Researcher: How does a small helical binder grip a surface where exposed hydrophobic side chains lie among acidic residues and serines? That is the problem at this site on a bacterial arsenate reductase.

The target: MTLYGLPTCSLCAAALKAFAAADIAVTFRDIRADPLTAEEWAPLIHEFGSTLIDRKSPAYRSLSAFLRESDTDAQLLANPVLMARPVITDGTRFTLGWDAPQQAAWGL

The starting binder, a minibinder of 65 residues: QKSKRYFYEKLLRFYIRAKEAFIEKAMELKRLIKEGKEEEAEEAIEELADIADFMTSLLRQMAAV

Predicted starting complex, target first:
Amino acid sequence: MTLYGLPTCSLCAAALKAFAAADIAVTFRDIRADPLTAEEWAPLIHEFGSTLIDRKSPAYRSLSAFLRESDTDAQLLANPVLMARPVITDGTRFTLGWDAPQQAAWGL
Amino acid sequence: QKSKRYFYEKLLRFYIRAKEAFIEKAMELKRLIKEGKEEEAEEAIEELADIADFMTSLLRQMAAV
Repeated sequence: MTLYGLPTCSLCAAALKAFAAADIAVTFRDIRADPLTAEEWAPLIHEFGSTLIDRKSPAYRSLSAFLRESDTDAQLLANPVLMARPVITDGTRFTLGWDAPQQAAWGL
Repeated sequence: QKSKRYFYEKLLRFYIRAKEAFIEKAMELKRLIKEGKEEEAEEAIEELADIADFMTSLLRQMAAV
């Protein structure tokens, strides 16, 4: 099971803490320090489509016109911090965010 | 499951589109400088830099496929 996010993201930290408290093993993937390849992005983009982009983030507001008009693949390859966080998957189940429905999906 | 060729072709399409946008913006910059539109020229330079950074990252991604 992998959690994609940033160490500075409060929702990512909250999720990691909850998994640890429940004794559930999860691998943290820091998407800035260890960038995803196009192949690794493909299943996440397949699952979430354009909702994977956090359009309310400072990173999105600072995009150039070219990148703002580009598709999700191009945007994430150029700037992975655009990804809405956390994304959690065991390879079969995928969740985005850390509200009650996502917590319940992982038995929390 | 996607092949190596699929990712090369996808990344190359993004690269070609970025190169086309770069050329178009560079021609716009040339015109803006000639017309003395300093603020618009500065904005065009910043966008050219962003497109160039993206082009470099695409080449690095292709090398990693």

Modeller: It has to cover the nonpolar patches while leaving polar groups a partner or access to water. All structures and binding effects here are computed, and none has been checked by experiment.

The binder's first helix sets Phe7 and Leu11 against target Ala38, Phe14 near target Asp73, and Ala18 and Ala21 on target Phe66. Its second helix adds Ile51 and Phe54 on that same ring, with Glu47 and Asp50 nearby.

Researcher: What does L11Y/A18S do to the starting design?

Modeller: Predicted affinity decreases. Binder Leu11 and Ala18 originally touch target Ala38 and Phe66, but the variant cannot be placed reliably. A bulky ring at one position or a hydroxyl against a nonpolar surface at the other could be responsible.

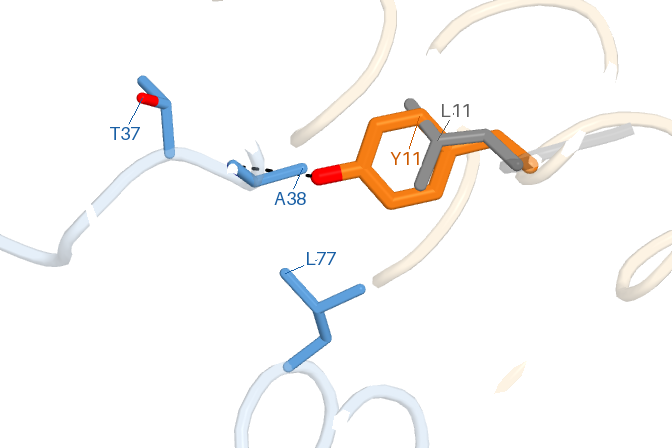
L11Y beside target Thr37, Ala38 and Leu77, with the old side chain gray, the new one orange and target residues blue. These views use one predicted model apiece and draw its polar contacts as dashes; the description keeps to bonds found in a majority of the models.

Researcher: And D50S/F54M, on the second helix?

Modeller: It is inferior by the score, and its position on the target is uncertain. In the starting binder, Asp50 meets target Ser64, while Phe54 spans target Phe66, Leu67, Ala74 and Ala78. Flexible methionine may replace that broad ring poorly, though the serine could also contribute.

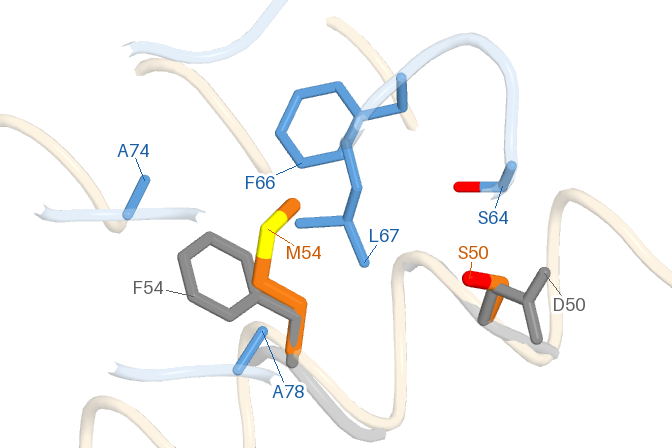
D50S/F54M laid onto the earlier design's pose, with target Ser64, Phe66, Leu67, Ala74 and Ala78.

Researcher: How does L11K/A18L fare?

Modeller: It is predicted to bind more weakly, with no dependable arrangement to inspect. Lysine brings a charge to the binder position facing target Ala38, and leucine needs more room than alanine against target Phe66. Either might disturb the fit.

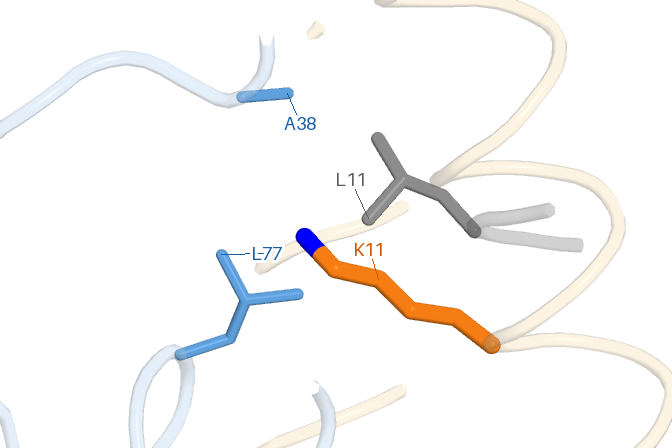
L11K with target Ala38 and Leu77.

Researcher: What about L11F/A18I?

Modeller: That is computed to be unfavorable, and the docking is again unresolved. Both residues stay hydrophobic, so shape may be the difficulty against target Ala38 or Phe66. Binder positions 11 and 18 change together each time, so neither can be singled out.

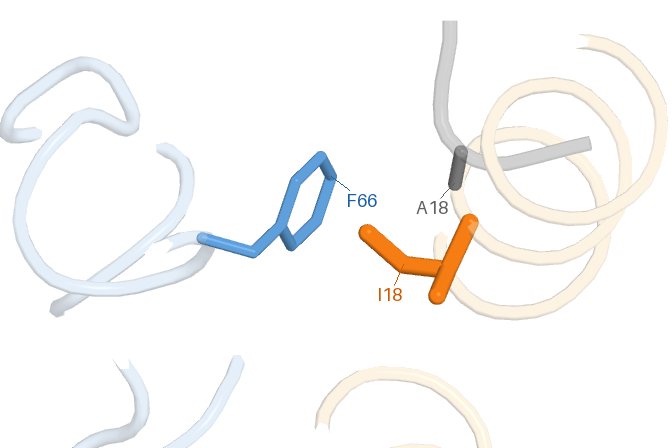
A18I next to target Phe66.

Researcher: What happens with E47D/F54Y?

Modeller: The score is about level, so the starting design stays. Binder Tyr54 keeps the contacts of phenylalanine. Binder Asp47 gives up glutamate's hydrogen bond to the target Phe66 backbone and only grazes target Ser64. Elsewhere, binder Ile51 loses target Phe66 while binder Lys10 gains packing on target Asp73, so gains and losses may cancel.

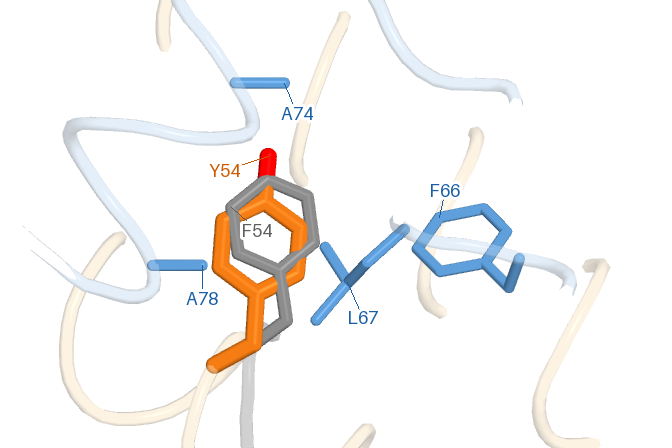
F54Y among target Phe66, Leu67, Ala74 and Ala78.

Researcher: And S57T alone?

Modeller: Predicted affinity increases greatly, making this the best design so far, and Thr57 is carried forward. Both serine and threonine at this second-helix position only brush target Leu77, so the contacts do not explain the gain. The added methyl group might improve local packing, but that is conjecture.

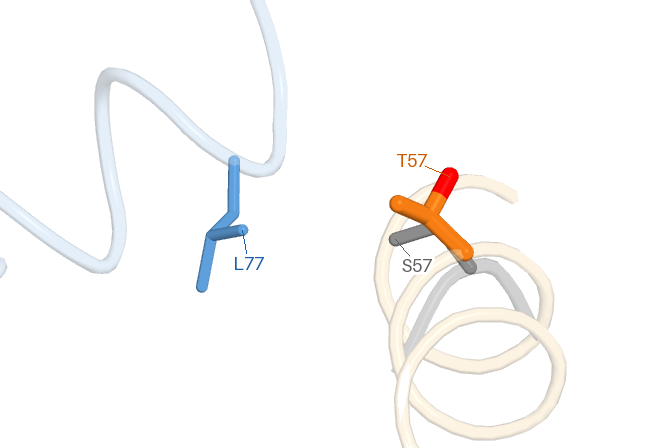
S57T near target Leu77.

Researcher: On that background, what does R17M/E47M do?

Modeller: It is predicted to bind more weakly. Binder Arg17 lightly touches target Phe66 and Asp71, whereas Met17 makes no lasting contact. Binder Met47 lies against target Ala65 and Phe66, but loses glutamate's contact with target Ser64 and its hydrogen bond to the Phe66 backbone. The new packing may not repay the loss of polar groups at this edge.

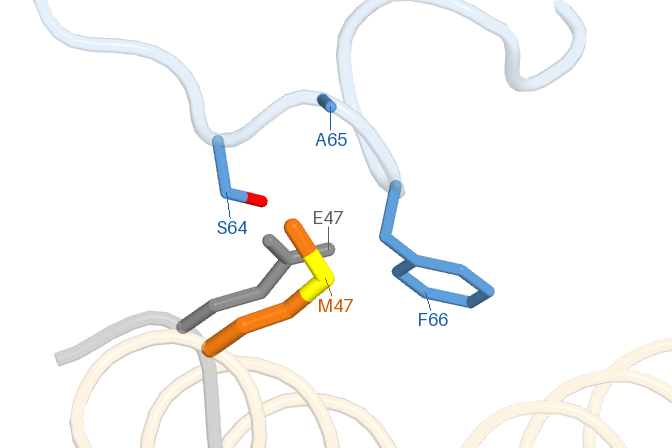
E47M with target Ser64, Ala65 and Phe66.

Researcher: What is the outcome for F7G/F54L?

Modeller: It is far inferior by the score, and no trustworthy complex emerges. Glycine removes the binder ring that covers target Ala38, Glu39 and Ala42, and it tends to destabilize helices. Leucine also shrinks the side chain facing target Phe66 and Leu67, so separate patches are probably weakened at once.

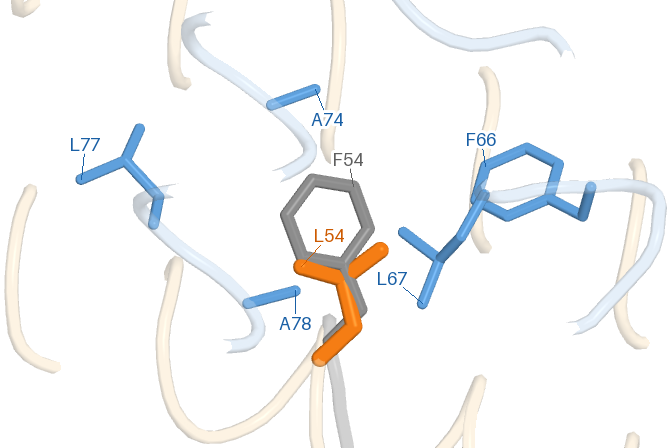
F54L with target Phe66, Leu67, Ala74, Leu77 and Ala78.

Researcher: And E47R/F54L?

Modeller: Predicted affinity decreases sharply, and the binder's placement is doubtful. Arginine cannot accept a hydrogen bond from the target Phe66 backbone as binder Glu47 can. However, the ring at binder position 54 is gone too, so the charge reversal cannot be judged separately.

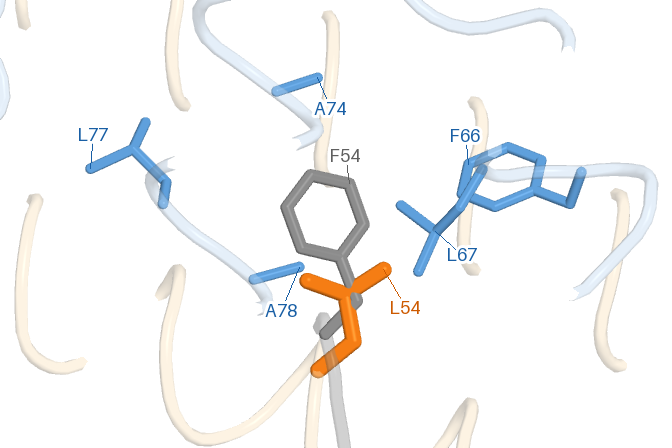
F54L from the E47R/F54L variant, facing target Phe66, Leu67, Ala74, Leu77 and Ala78.

Researcher: What does I51E do?

Modeller: It is computed to be strongly unfavorable, leaving no well-defined binding arrangement. Binder Ile51 rests on target Phe66. A carboxylate there would probably have to shed water with only an aromatic ring in return, which suggests this position should stay nonpolar.

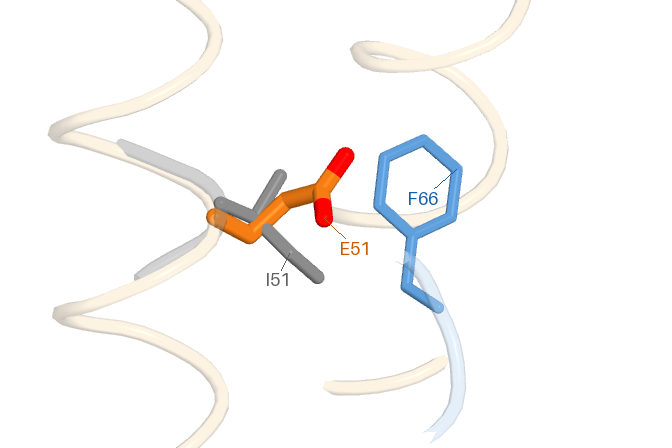
I51E laid onto the earlier design's pose, beside target Phe66.

Researcher: How about F7Y?

Modeller: Predicted affinity is essentially unchanged, and the edit is not kept. Binder Tyr7 covers target Ala38, Glu39 and Ala42 just as phenylalanine does. The ring seems to do the work, with the hydroxyl merely tolerated.

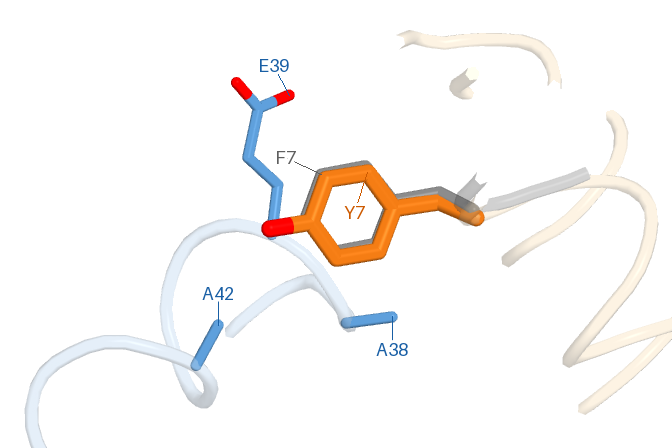
F7Y against target Ala38, Glu39 and Ala42.

Researcher: And F14V, further along that helix?

Modeller: The variant is inferior by the score. Binder Phe14 reaches target Asp73, Ala74 and Leu77, but valine makes only a glancing contact with Ala74. It appears too short to bridge the gap, despite being hydrophobic.

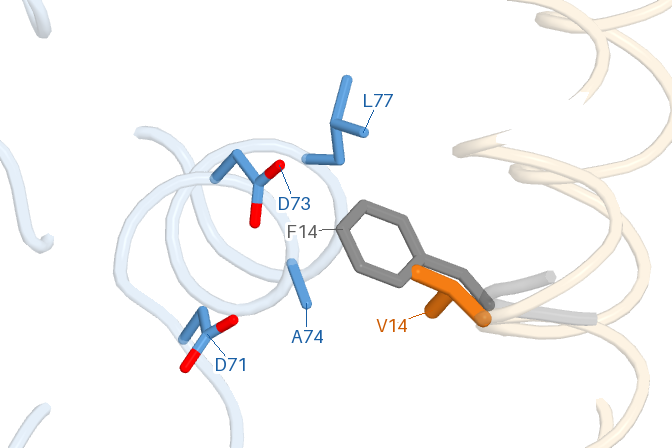
F14V with target Asp71, Asp73, Ala74 and Leu77.

Researcher: What does F54L do by itself?

Modeller: It is predicted to bind much more weakly. Binder Leu54 retains target Phe66 and Ala78 but loses Leu67 and Ala74, and binder Phe14 comes away from target Leu77. The ring therefore seems to fill this hollow and support neighboring packing. This edit alone could account for the large losses in both paired variants containing it.

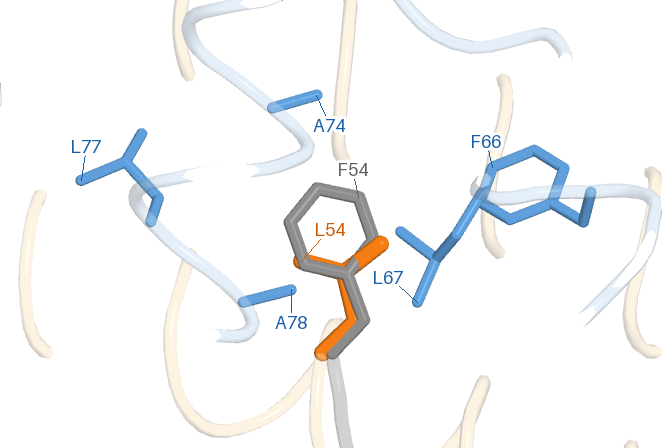
The single edit F54L among target Phe66, Leu67, Ala74, Leu77 and Ala78.

Researcher: What about F7I?

Modeller: Predicted affinity decreases by a large margin. Binder Ile7 keeps only target Glu39, losing Ala38 and Ala42. Alanines leave a shallow surface on a helix, which a flat ring probably covers better than a branched chain.

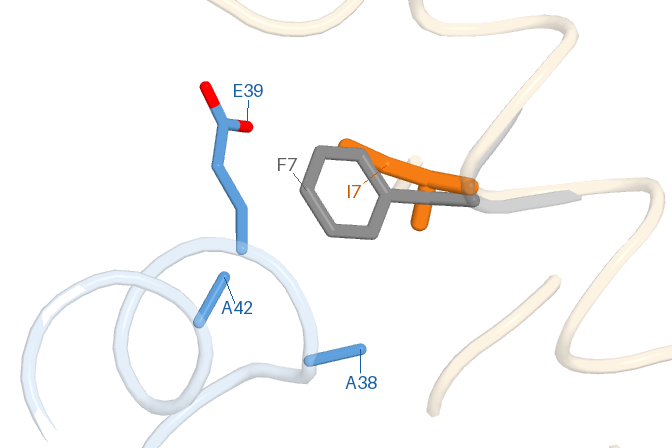
F7I beside target Ala38, Glu39 and Ala42.

Researcher: How does F14Y/D50E compare?

Modeller: It is superior by the score, and both edits enter the best design so far. Binder Tyr14 gives up target Leu77 but stays on Asp73 and Ala74, adding hydrogen bonds to target Asp71 and Asp73. Binder Asp50 simply rests against target Ser64, whereas the longer Glu50 hydrogen-bonds to its side chain and backbone and reaches target Leu67. Both plausibly help by pairing polar groups, but their shares are unknown.

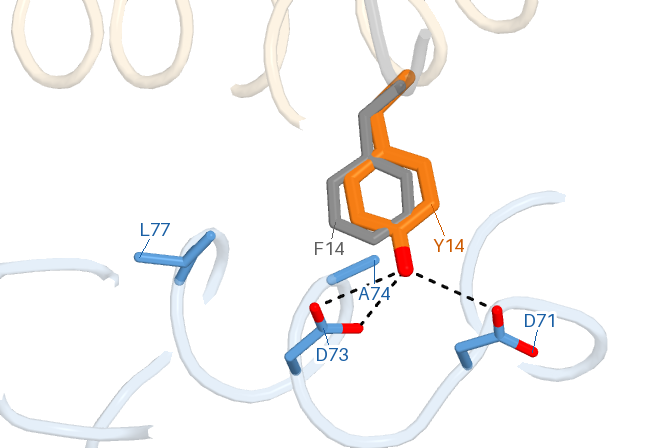
F14Y with target Asp71, Asp73, Ala74 and Leu77.

Researcher: From there, what does A21E/E50D do?

Modeller: It is computed to be highly unfavorable. Shortening binder Glu50 to aspartate removes its hydrogen bonds and all sustained contact with the target. Binder Glu21 still touches target Phe66, but puts a charge where alanine offered a methyl group. Lost reach and a poorly hydrated charge may both matter.

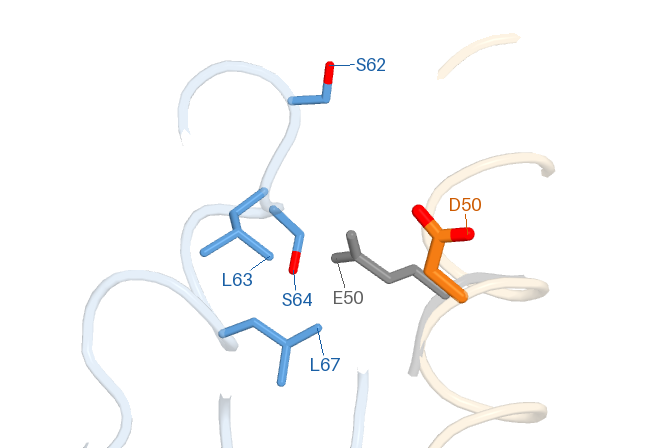
E50D near target Ser62, Leu63, Ser64 and Leu67.

Researcher: And E50W?

Modeller: That variant is predicted to bind far more weakly. Binder Trp50 lies against target Ser64 but loses the hydrogen bonds and the contact with target Leu67. Bulk apparently cannot substitute for a well-placed hydrogen-bond acceptor here.

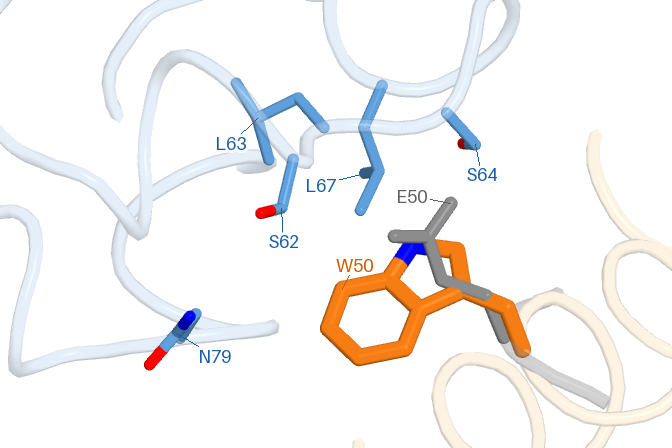
E50W with target Ser62, Leu63, Ser64, Leu67 and Asn79.

Researcher: What is the result of Q1S/E47D?

Modeller: Predicted affinity increases, and both edits are carried forward. Binder position 1 stays clear of the target before and after. At binder position 47, the glutamate by this stage only packs against target Ser64, and aspartate does the same. Binder Glu50 gains contact with target Leu63, perhaps because its shorter neighbor leaves room, but neither edit is isolated.

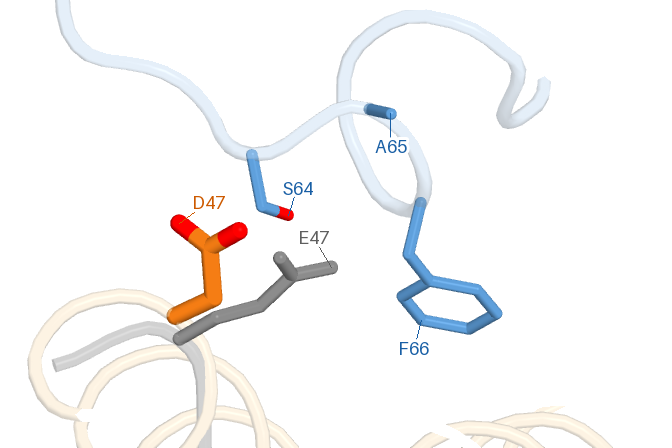
E47D beside target Ser64, Ala65 and Phe66.

Researcher: And S3R?

Modeller: The score hardly moves, so Ser3 stays. Binder Arg3 turns a faint contact with target Glu39 into packing and a salt bridge. Such a pair near the interface rim competes with water and restrains a flexible side chain, which may offset the attraction.

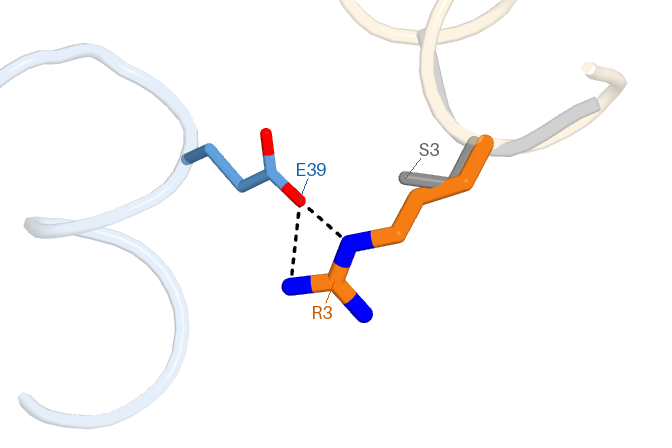
S3R with target Glu39.

Researcher: Which design comes out best overall?

Modeller: The one carrying Q1S/F14Y/E47D/D50E/S57T. It is far superior to the start by the score, and its interface is predicted with confidence.

Its sequence: SKSKRYFYEKLLRYYIRAKEAFIEKAMELKRLIKEGKEEEAEEAIEDLAEIADFMTTLLRQMAAV

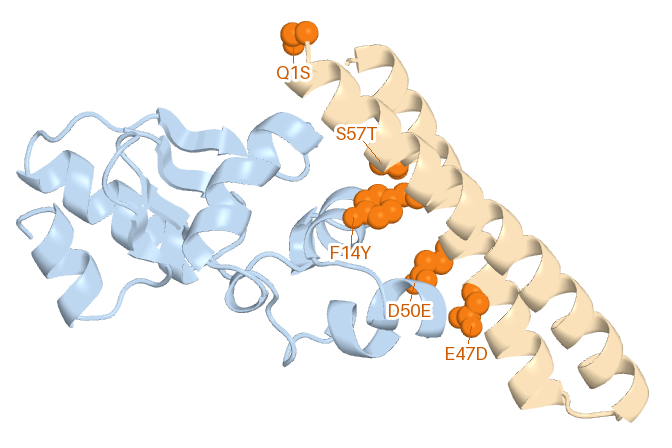
The whole final complex, with the target pale blue, the binder pale orange and side chains that differ from the start as orange spheres.

Researcher: So what does this target want from a binder?

Modeller: The predictions favor aromatic rings at binder position 7, over target Ala38 and Ala42, and at binder position 54, among target Phe66, Leu67, Ala74 and Ala78. Phenylalanine serves at both, and tyrosine appears tolerated. Binder Ile51 should stay nonpolar against target Phe66. Binder Leu11, Ala18 and Ala21 are sensibly retained, although the evidence comes only from paired edits.

At the polar margins, the predictions favor binder Tyr14 reaching target Asp71 and Asp73, together with binder Glu50 engaging target Ser64. They also favor binder Thr57, for unclear reasons, and Asp47 in combination with Ser1. Binder Lys10 keeps its salt bridge to target Asp73, and binder Gln61 hydrogen-bonds to the backbone of target Leu36 and Ala38, though neither is varied.

They argue against replacing the interface rings with aliphatic side chains, pressing a charge onto target Phe66, or putting a shorter or bulkier residue in place of binder Glu50.